# Nanobody replacements against a putative quinol monooxygenase

The target was a putative quinol monooxygenase from Plasticicumulans sp.

Target sequence: MLTVIARIEARPEFAACLKQAMLALLAPTRAEPGCLAYELLESSDDPALIFFHERWADRDALEAHWQSAHLLAYRDATKGWIDRRELTVLRPVEP

Starting nanobody, numbered sequentially along the chain: DVQLVESGGGLVQPGGSLRLSCAASESLASLPFVAWYRQGPGEQRELVAVIAVNGVKSYADSVKGRFTISRDNAKNMVYLLMSNLRPEDTAVYYCNRNPDSPWGQGTQVTVSS

In silico complex, binder last:
Amino acid sequence: MLTVIARIEARPEFAACLKQAMLALLAPTRAEPGCLAYELLESSDDPALIFFHERWADRDALEAHWQSAHLLAYRDATKGWIDRRELTVLRPVEP
Amino acid sequence: DVQLVESGGGLVQPGGSLRLSCAASESLASLPFVAWYRQGPGEQRELVAVIAVNGVKSYADSVKGRFTISRDNAKNMVYLLMSNLRPEDTAVYYCNRNPDSPWGQGTQVTVSS
Repeated sequence: MLTVIARIEARPEFAACLKQAMLALLAPTRAEPGCLAYELLESSDDPALIFFHERWADRDALEAHWQSAHLLAYRDATKGWIDRRELTVLRPVEP
Repeated sequence: DVQLVESGGGLVQPGGSLRLSCAASESLASLPFVAWYRQGPGEQRELVAVIAVNGVKSYADSVKGRFTISRDNAKNMVYLLMSNLRPEDTAVYYCNRNPDSPWGQGTQVTVSS
């Protein structure tokens, strides 16, 4: 099981359209094999600071997601709307 | 598959207005976003405005309050109404679905006294 936190710093003037593109990812991503959770979140203080919080069954599911048609289309559509993106793939700390 | 063709450019005096048109060859509603870009002399192409299929809009700070983007899905048209034009708005204007899609020829806007 993997947790993914994607931190996205939008160009502020394009944040509204960026969130529309991000919202459109939710349904097709949640339907993917191995998607356990897929949430879109924004900072309560900065509407241009946006997060995805994701859970995936395994690495194969996550890598299939990265090649999905809907994610690739999203990346193409939003090119130039994001100042910085940082993705962190996490696993539970084992006792 | 969907081609976008720009028109409506011209020579205009400072403070004037122009409306640019972006005609889609097929159903515009299949495009979640359409954007206007511009490239001034010796400059890199820059994003000007974006409109979503549901009508949500975004504008570069340099044009906010002066430019209005709109779309008419039934007519397969996207428009950019440019008001209070300045010499720095002089550029070739392009519409596109994203920067990686093929670019059209663009339409020249020249703001000069």

All structures and outcomes here came from computer predictions, not from experiments.

## Proline in place of Tyr59, histidine in place of Arg97, valine in place of Asp100

This triple mutant, assessed against the target, showed a large loss in predicted affinity relative to the starting design, which remained the current lead. In the binder's CDR3, Asp100 had formed a salt bridge with target Lys79, something valine cannot do. Tyr59 in CDR2 had only grazed the target, and Arg97 in CDR3 had made no lasting contact. The mutant could not be placed reliably, and the replacements could not be judged separately.

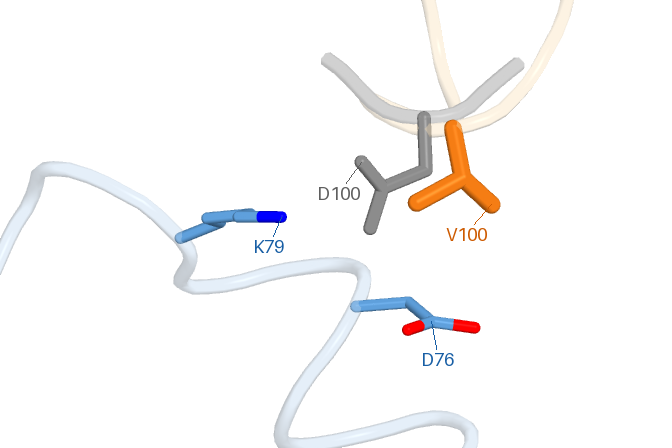
Valine in place of Asp100, overlaid on the earlier pose near target Asp76 and Lys79, with the old side chain gray, the new one orange and target residues blue. The close-ups each come from a single predicted structure, whose polar contacts are dashed; the text goes by what most predictions agree on, which may be fewer bonds.

## Tryptophan in place of Tyr59

With tryptophan at position 59, the binder's predicted affinity fell sharply. Like the tyrosine, the larger ring only brushed target Glu13 and Phe14. The contacts did not explain the loss.

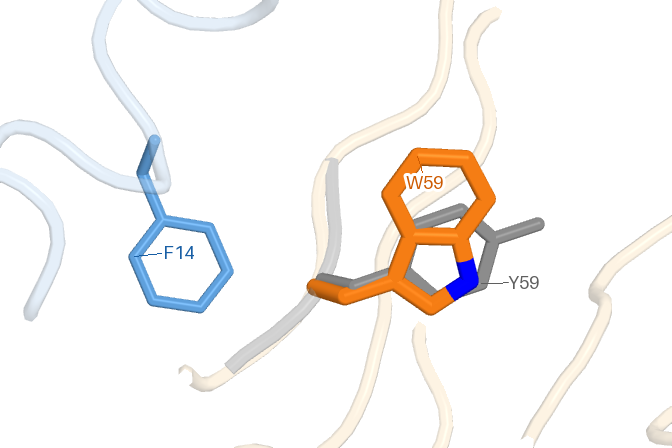
Tryptophan in place of Tyr59, with target Phe14.

## Histidine in place of Arg97

The His97 mutant, modelled with the target, was seemingly a much weaker binder. Its pose was uncertain, although Arg97 had held no steady contact with the target. The arginine may have supported the shape of CDR3. This replacement alone could have accounted for the first mutant's loss.

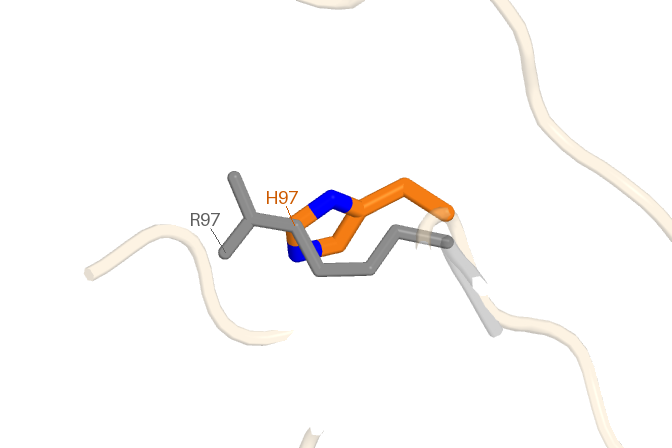
Histidine in place of Arg97, with no target residue near enough to draw.

## Tyrosine in place of Phe33, leucine in place of Val50, glycine in place of Ser58

I'd call this trio a heavy loser for predicted binding. The binder's Phe33 in CDR1 had rested against target Cys17, Gln20, Ala21 and Trp81, and Val50 in CDR2 against target Phe14, Cys17 and Trp81. Ser58, also in CDR2, had hydrogen-bonded to the backbone of target Cys17. An added hydroxyl or a longer branch might have fitted this largely nonpolar patch poorly, but no dependable pose emerged to show it.

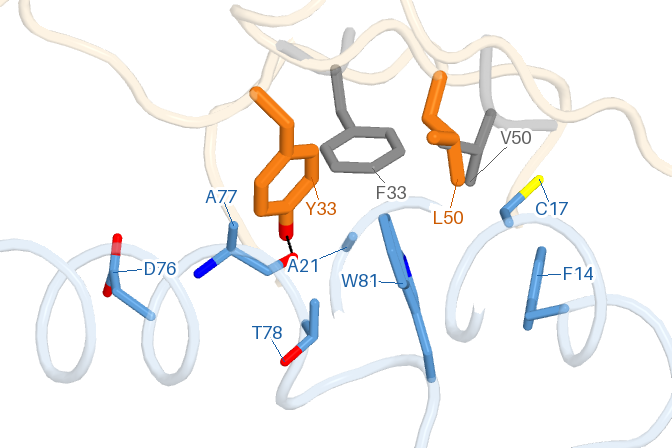
Tyrosine in place of Phe33 and leucine in place of Val50, with target residues including Phe14, Cys17, Ala21 and Trp81.

## Aspartate in place of Asn98

The Asp98 mutant lost predicted affinity for the target. Asn98 in CDR3 had lain against target Asp76. The aspartate kept that contact and reached target Ala77, while binder Ser58 gained a hydrogen bond to the backbone of target Glu13. Putting a negative charge beside another probably outweighed these additions.

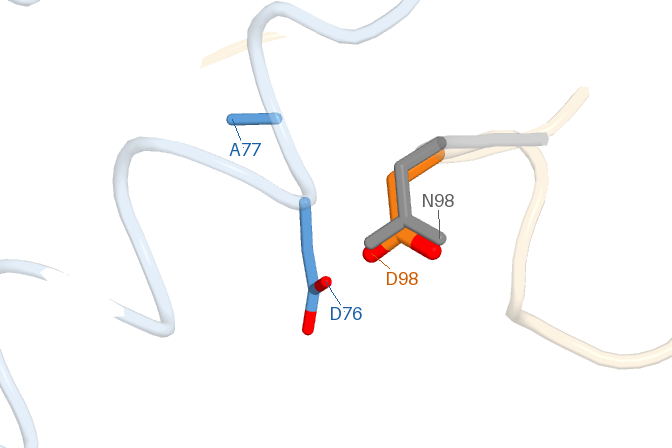
Aspartate in place of Asn98, with target Asp76 and Ala77.

## Histidine in place of Asn54, isoleucine in place of Val56, histidine in place of Tyr59

Under these CDR2 replacements, predicted affinity moved downward. His54 lost the hydrogen bond that asparagine had made to target Gln20. Ile56 kept valine's contacts with target Ala16, Cys17 and Gln20, and His59 stayed peripheral. Binder Phe33 slipped off target Cys17, and binder Ser58 moved its hydrogen bond from that residue's backbone to that of target Glu13. Any of these changes could have contributed.

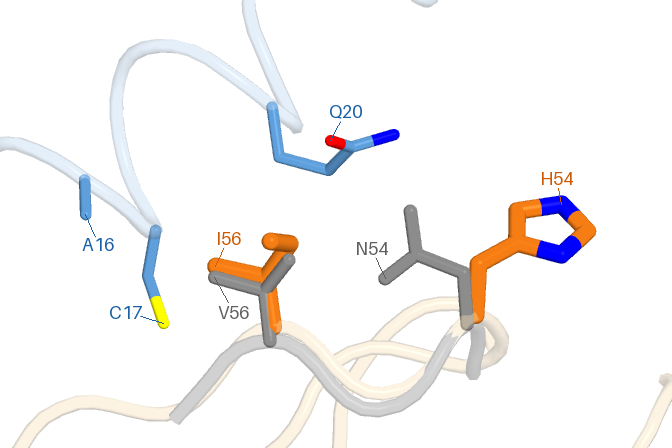
Isoleucine in place of Val56 and histidine in place of Asn54, with target Ala16, Cys17 and Gln20.

## Tyrosine in place of Asn54, phenylalanine in place of Lys57

Modelled in complex, the mutant with both CDR2 aromatics appeared to bind far more weakly, and it had no trustworthy pose. It gave up the amide that had bonded to target Gln20, along with a lysine that had only skimmed target Cys17. A ring at position 54 had again accompanied a loss, though never on its own.

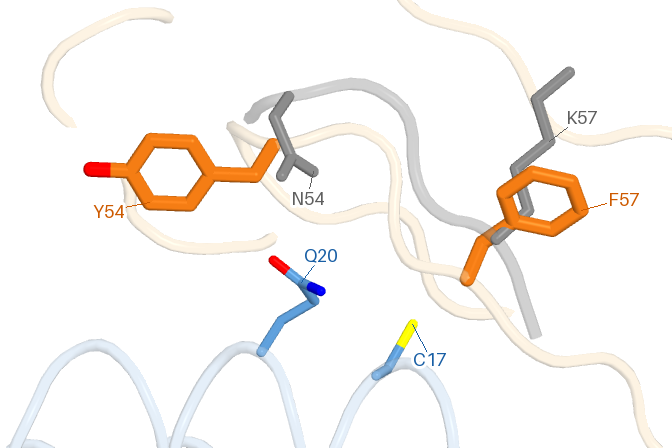
Phenylalanine in place of Lys57 and tyrosine in place of Asn54, overlaid on the earlier pose near target Cys17 and Gln20.

## Leucine in place of Phe33

I'd count leucine at position 33 as a major setback for predicted binding. The complex could no longer be modelled with confidence. Leucine is also hydrophobic, so the result suggested that the broad, flat ring mattered for covering the surface between target Cys17, Ala21 and Trp81.

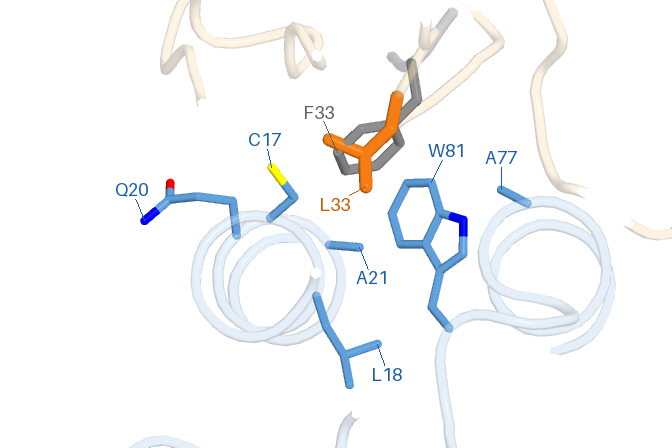
Leucine in place of Phe33, with target residues including Cys17, Gln20, Ala21 and Trp81.

## Tryptophan in place of Ser58

The Trp58 mutant showed a steep loss in computed affinity and found no convincing pose. The small serine had nestled against target Phe14 and Cys17, bonding to the latter's backbone. So close to the target's main chain, there was probably no room for an indole ring.

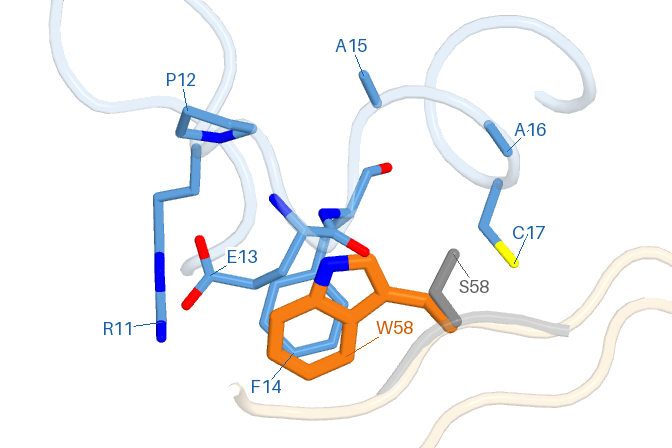
Tryptophan in place of Ser58, overlaid on the earlier pose near target residues Arg11 through Cys17.

## Isoleucine in place of Phe33, leucine in place of Val50, tryptophan in place of Asn98

With this set, predicted affinity dropped a long way, and the binder's placement became uncertain. The replacements altered both side chains that had met target Trp81 and added bulk where asparagine had met target Asp76. Given the Leu33 result, losing the phenyl ring may have been enough.

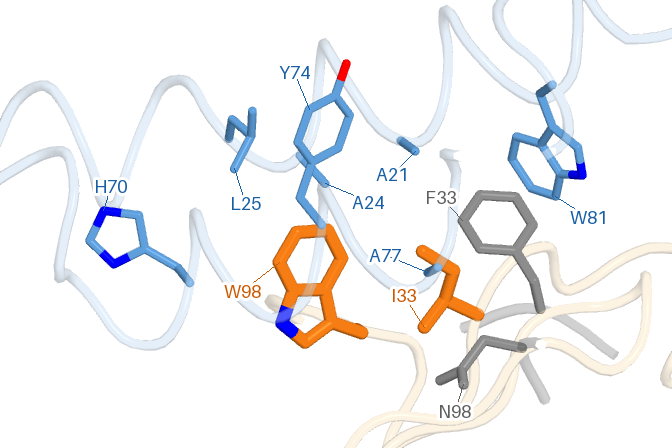
Isoleucine in place of Phe33 and tryptophan in place of Asn98, with target residues including Ala21, Tyr74, Ala77 and Trp81.

## Threonine in place of Lys57, glycine in place of Ser58

This double mutant, modelled with the target, was seemingly a stronger binder and became the current lead. Thr57, like the lysine, hardly reached target Cys17. Gly58 gave up serine's packing and hydrogen bond, and the binder's framework Asp61 stopped pressing against the similarly charged target Glu13. Less crowding or repulsion might have explained the gain, but neither replacement was tested alone.

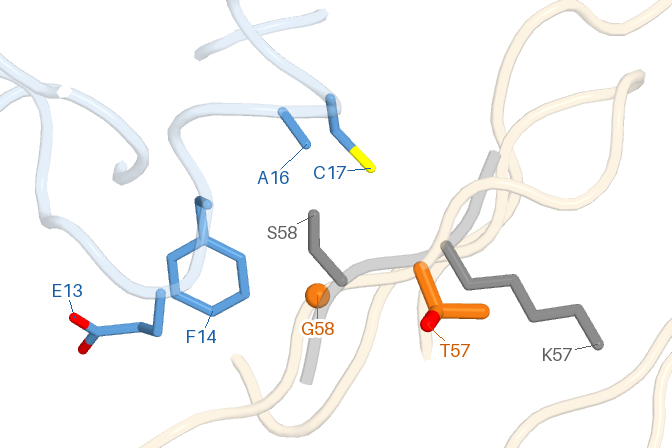
Glycine in place of Ser58 and threonine in place of Lys57, with target Glu13, Phe14, Ala16 and Cys17.

## Alanine in place of Val50, tyrosine in place of Asp100

I'd rate this pair far below the current lead for predicted binding. Alanine shortened a side chain that had reached target Phe14, Cys17 and Trp81, and tyrosine removed the charge that had paired with target Lys79. With the pose unresolved, their effects could not be told apart.

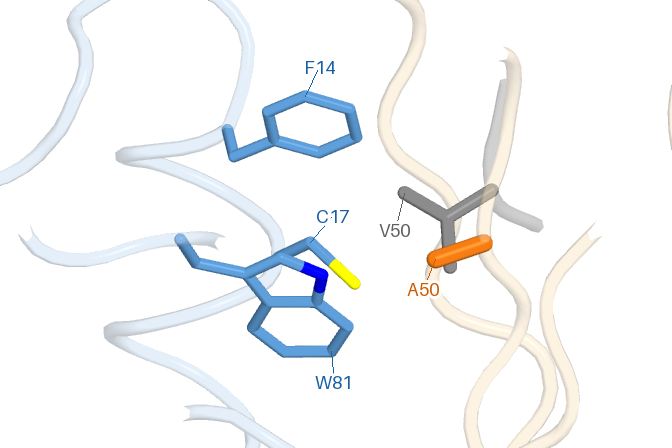
Alanine in place of Val50, with target Phe14, Cys17 and Trp81.

## Glycine in place of Asn98

The Gly98 mutant gained predicted affinity and took over as the current lead, retaining Thr57 and Gly58. Glycine itself only grazed target Asp76 and Ala77. However, binder Pro99 and Asp100 now settled against target Asp76, and Asp100 added a backbone hydrogen bond to it. Removing the side chain probably let CDR3 lie closer to this helix.

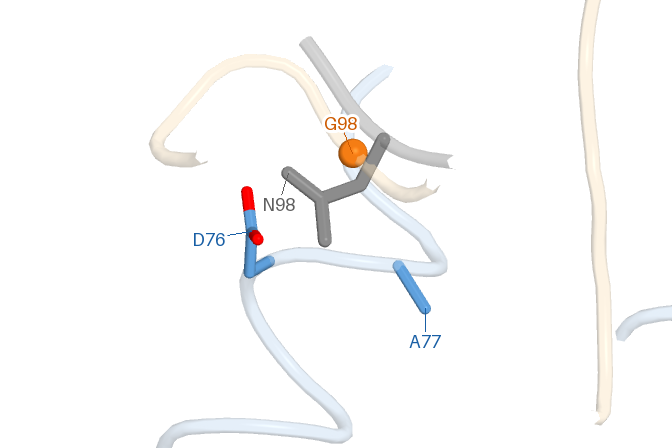
Glycine in place of Asn98, with target Asp76 and Ala77.

## Leucine in place of Phe33, methionine in place of Pro99, glycine in place of Ser101

Under these three replacements, predicted affinity sank well below the current lead's. Leu33 kept most of the ring's partners but missed target Gln20. In CDR3, Met99 traded packing against target Asp76 for a backbone hydrogen bond, Gly101 lost serine's hydrogen bond to that residue, and Asp100 stopped packing against target Lys79. New contacts elsewhere, including binder Pro32 with target Ala24 and binder Ala52 with target Gln20, evidently did not compensate.

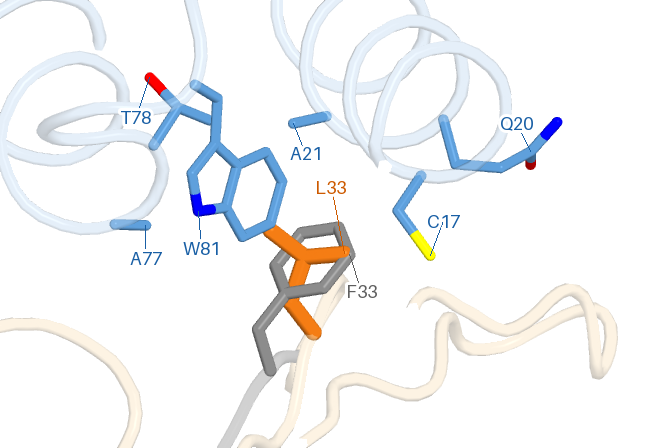
Leucine in place of Phe33, with target residues including Cys17, Gln20, Ala21 and Trp81.

## Phenylalanine in place of Gly58, tyrosine in place of Pro99

The Phe58 and Tyr99 mutant looked a much weaker binder in the model, with no reliable pose. Gly58 had sat lightly beside target Glu13, Phe14 and Cys17, and Pro99 against target Asp76 and Lys79. Phenylalanine may have crowded position 58, as tryptophan seemed to, while losing proline could have loosened CDR3.

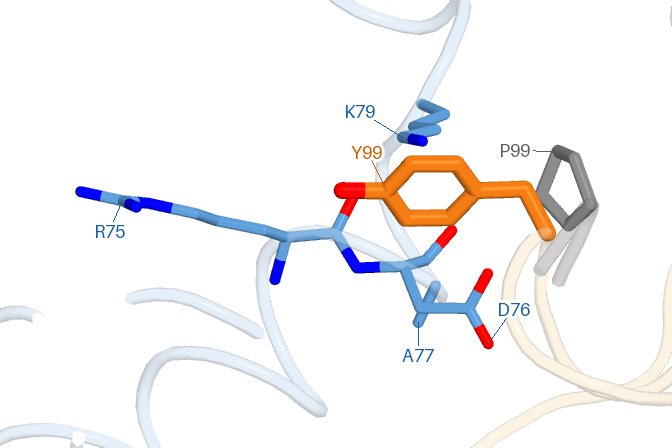
Tyrosine in place of Pro99, overlaid on the earlier pose near target Arg75, Asp76, Ala77 and Lys79.

## Proline in place of Phe33, serine in place of Asp100

I'd call this combination a loser for predicted binding. Pro33 kept none of the phenyl ring's contacts. Ser100 gave up the salt bridge to target Lys79, but it retained the backbone hydrogen bond to target Asp76 and replaced a like-charge encounter there with another hydrogen bond. Binder Ser101 lost its own bond to that aspartate. The missing ring seemed the likelier cause.

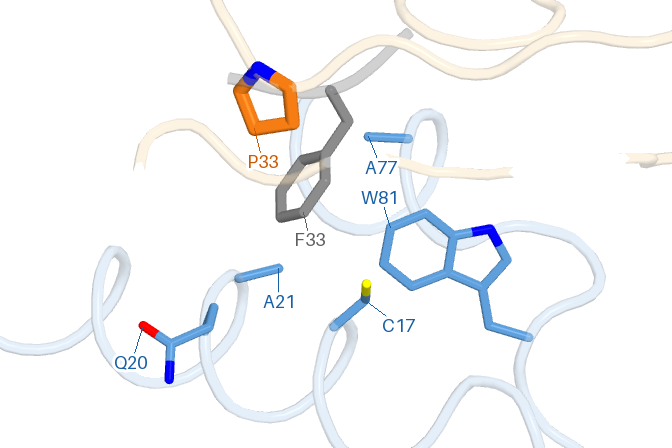
Proline in place of Phe33, with target residues including Cys17, Gln20, Ala21 and Trp81.

## Glycine in place of Val50

The Gly50 mutant showed a loss in predicted affinity. Glycine no longer reached target Trp81 and scarcely met target Phe14 and Cys17. Binder Phe33 also lost contact with target Cys17, although framework Leu47 picked up target Gly80. Removing valine probably left a gap in the hydrophobic center of the interface.

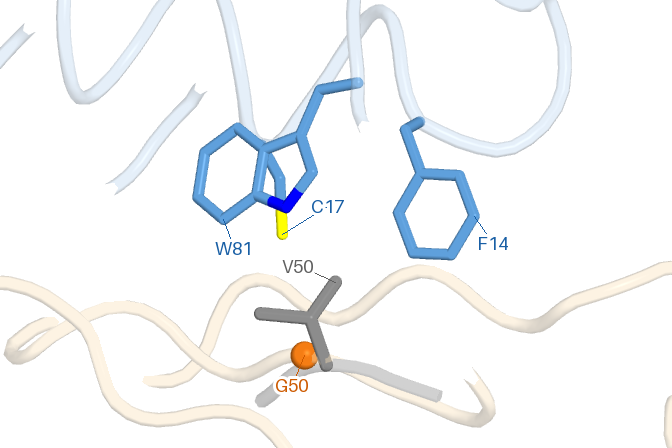
Glycine in place of Val50, with target Phe14, Cys17 and Trp81.

## Leucine in place of Pro32, methionine in place of Ala52, serine in place of Asp100

With these replacements, predicted affinity moved upward, and the mutant became the current lead. In CDR1, Leu32 reached target Ala21 and Ala24, where proline had made no steady contact. In CDR2, Ala52 had only brushed target Gln20, whereas methionine spread across target Cys17, Gln20, Ala21 and Trp81. Binder Phe33 ceded most of that surface, keeping target Trp81 and gaining target Ala77.

Ser100 again exchanged the salt bridge and nearby charge repulsion for hydrogen bonding with target Asp76. Fuller hydrophobic coverage and a better polar match were both plausible reasons for the gain, but no replacement could be credited alone.

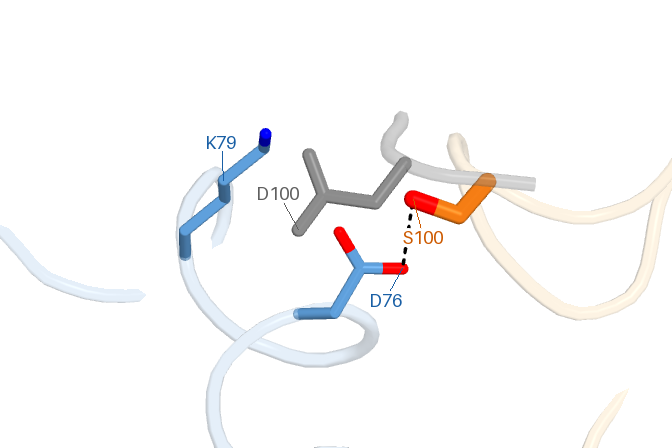
Serine in place of Asp100, with target Asp76 and Lys79.

## The final design and the target's preferences

That last mutant was the best overall, with a confidently modelled interface and far better predicted binding than the starting design. It carried Leu32, Met52, Thr57, Gly58, Gly98 and Ser100.

Final sequence: DVQLVESGGGLVQPGGSLRLSCAASESLASLLFVAWYRQGPGEQRELVAVIMVNGVTGYADSVKGRFTISRDNAKNMVYLLMSNLRPEDTAVYYCNRGPSSPWGQGTQVTVSS

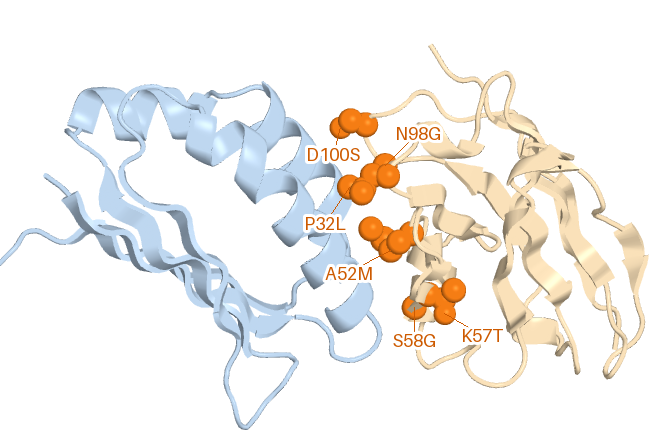
The final complex, with the target pale blue, the binder pale orange and side chains that differ from the start as orange spheres.

The predictions favored hydrophobic coverage of target Phe14, Cys17, Ala21, Ala24 and Trp81. The binder supplied this through an aromatic Phe33, a compact Val50, a flexible Met52, and Leu32, Leu47 and Val56 around them. Single replacements supported Phe33 and Val50 most directly, and every mutant altering either one fared worse.

At the polar edges, the predictions favored modest, uncharged binder side chains: Asn54 to bond with target Gln20, and Ser100 to bond with target Asp76, beside a retained Pro99. The salt bridge to target Lys79 appeared dispensable. Glycine suited binder position 98 and, alongside Thr57, position 58, where the loops ran close to the target.

The predictions argued against large rings at binder position 58 and a negative charge at position 98, next to target Asp76. They also favored leaving the binder's Tyr59 and Arg97 alone, since replacing either was costly even though they made little or no contact with the target.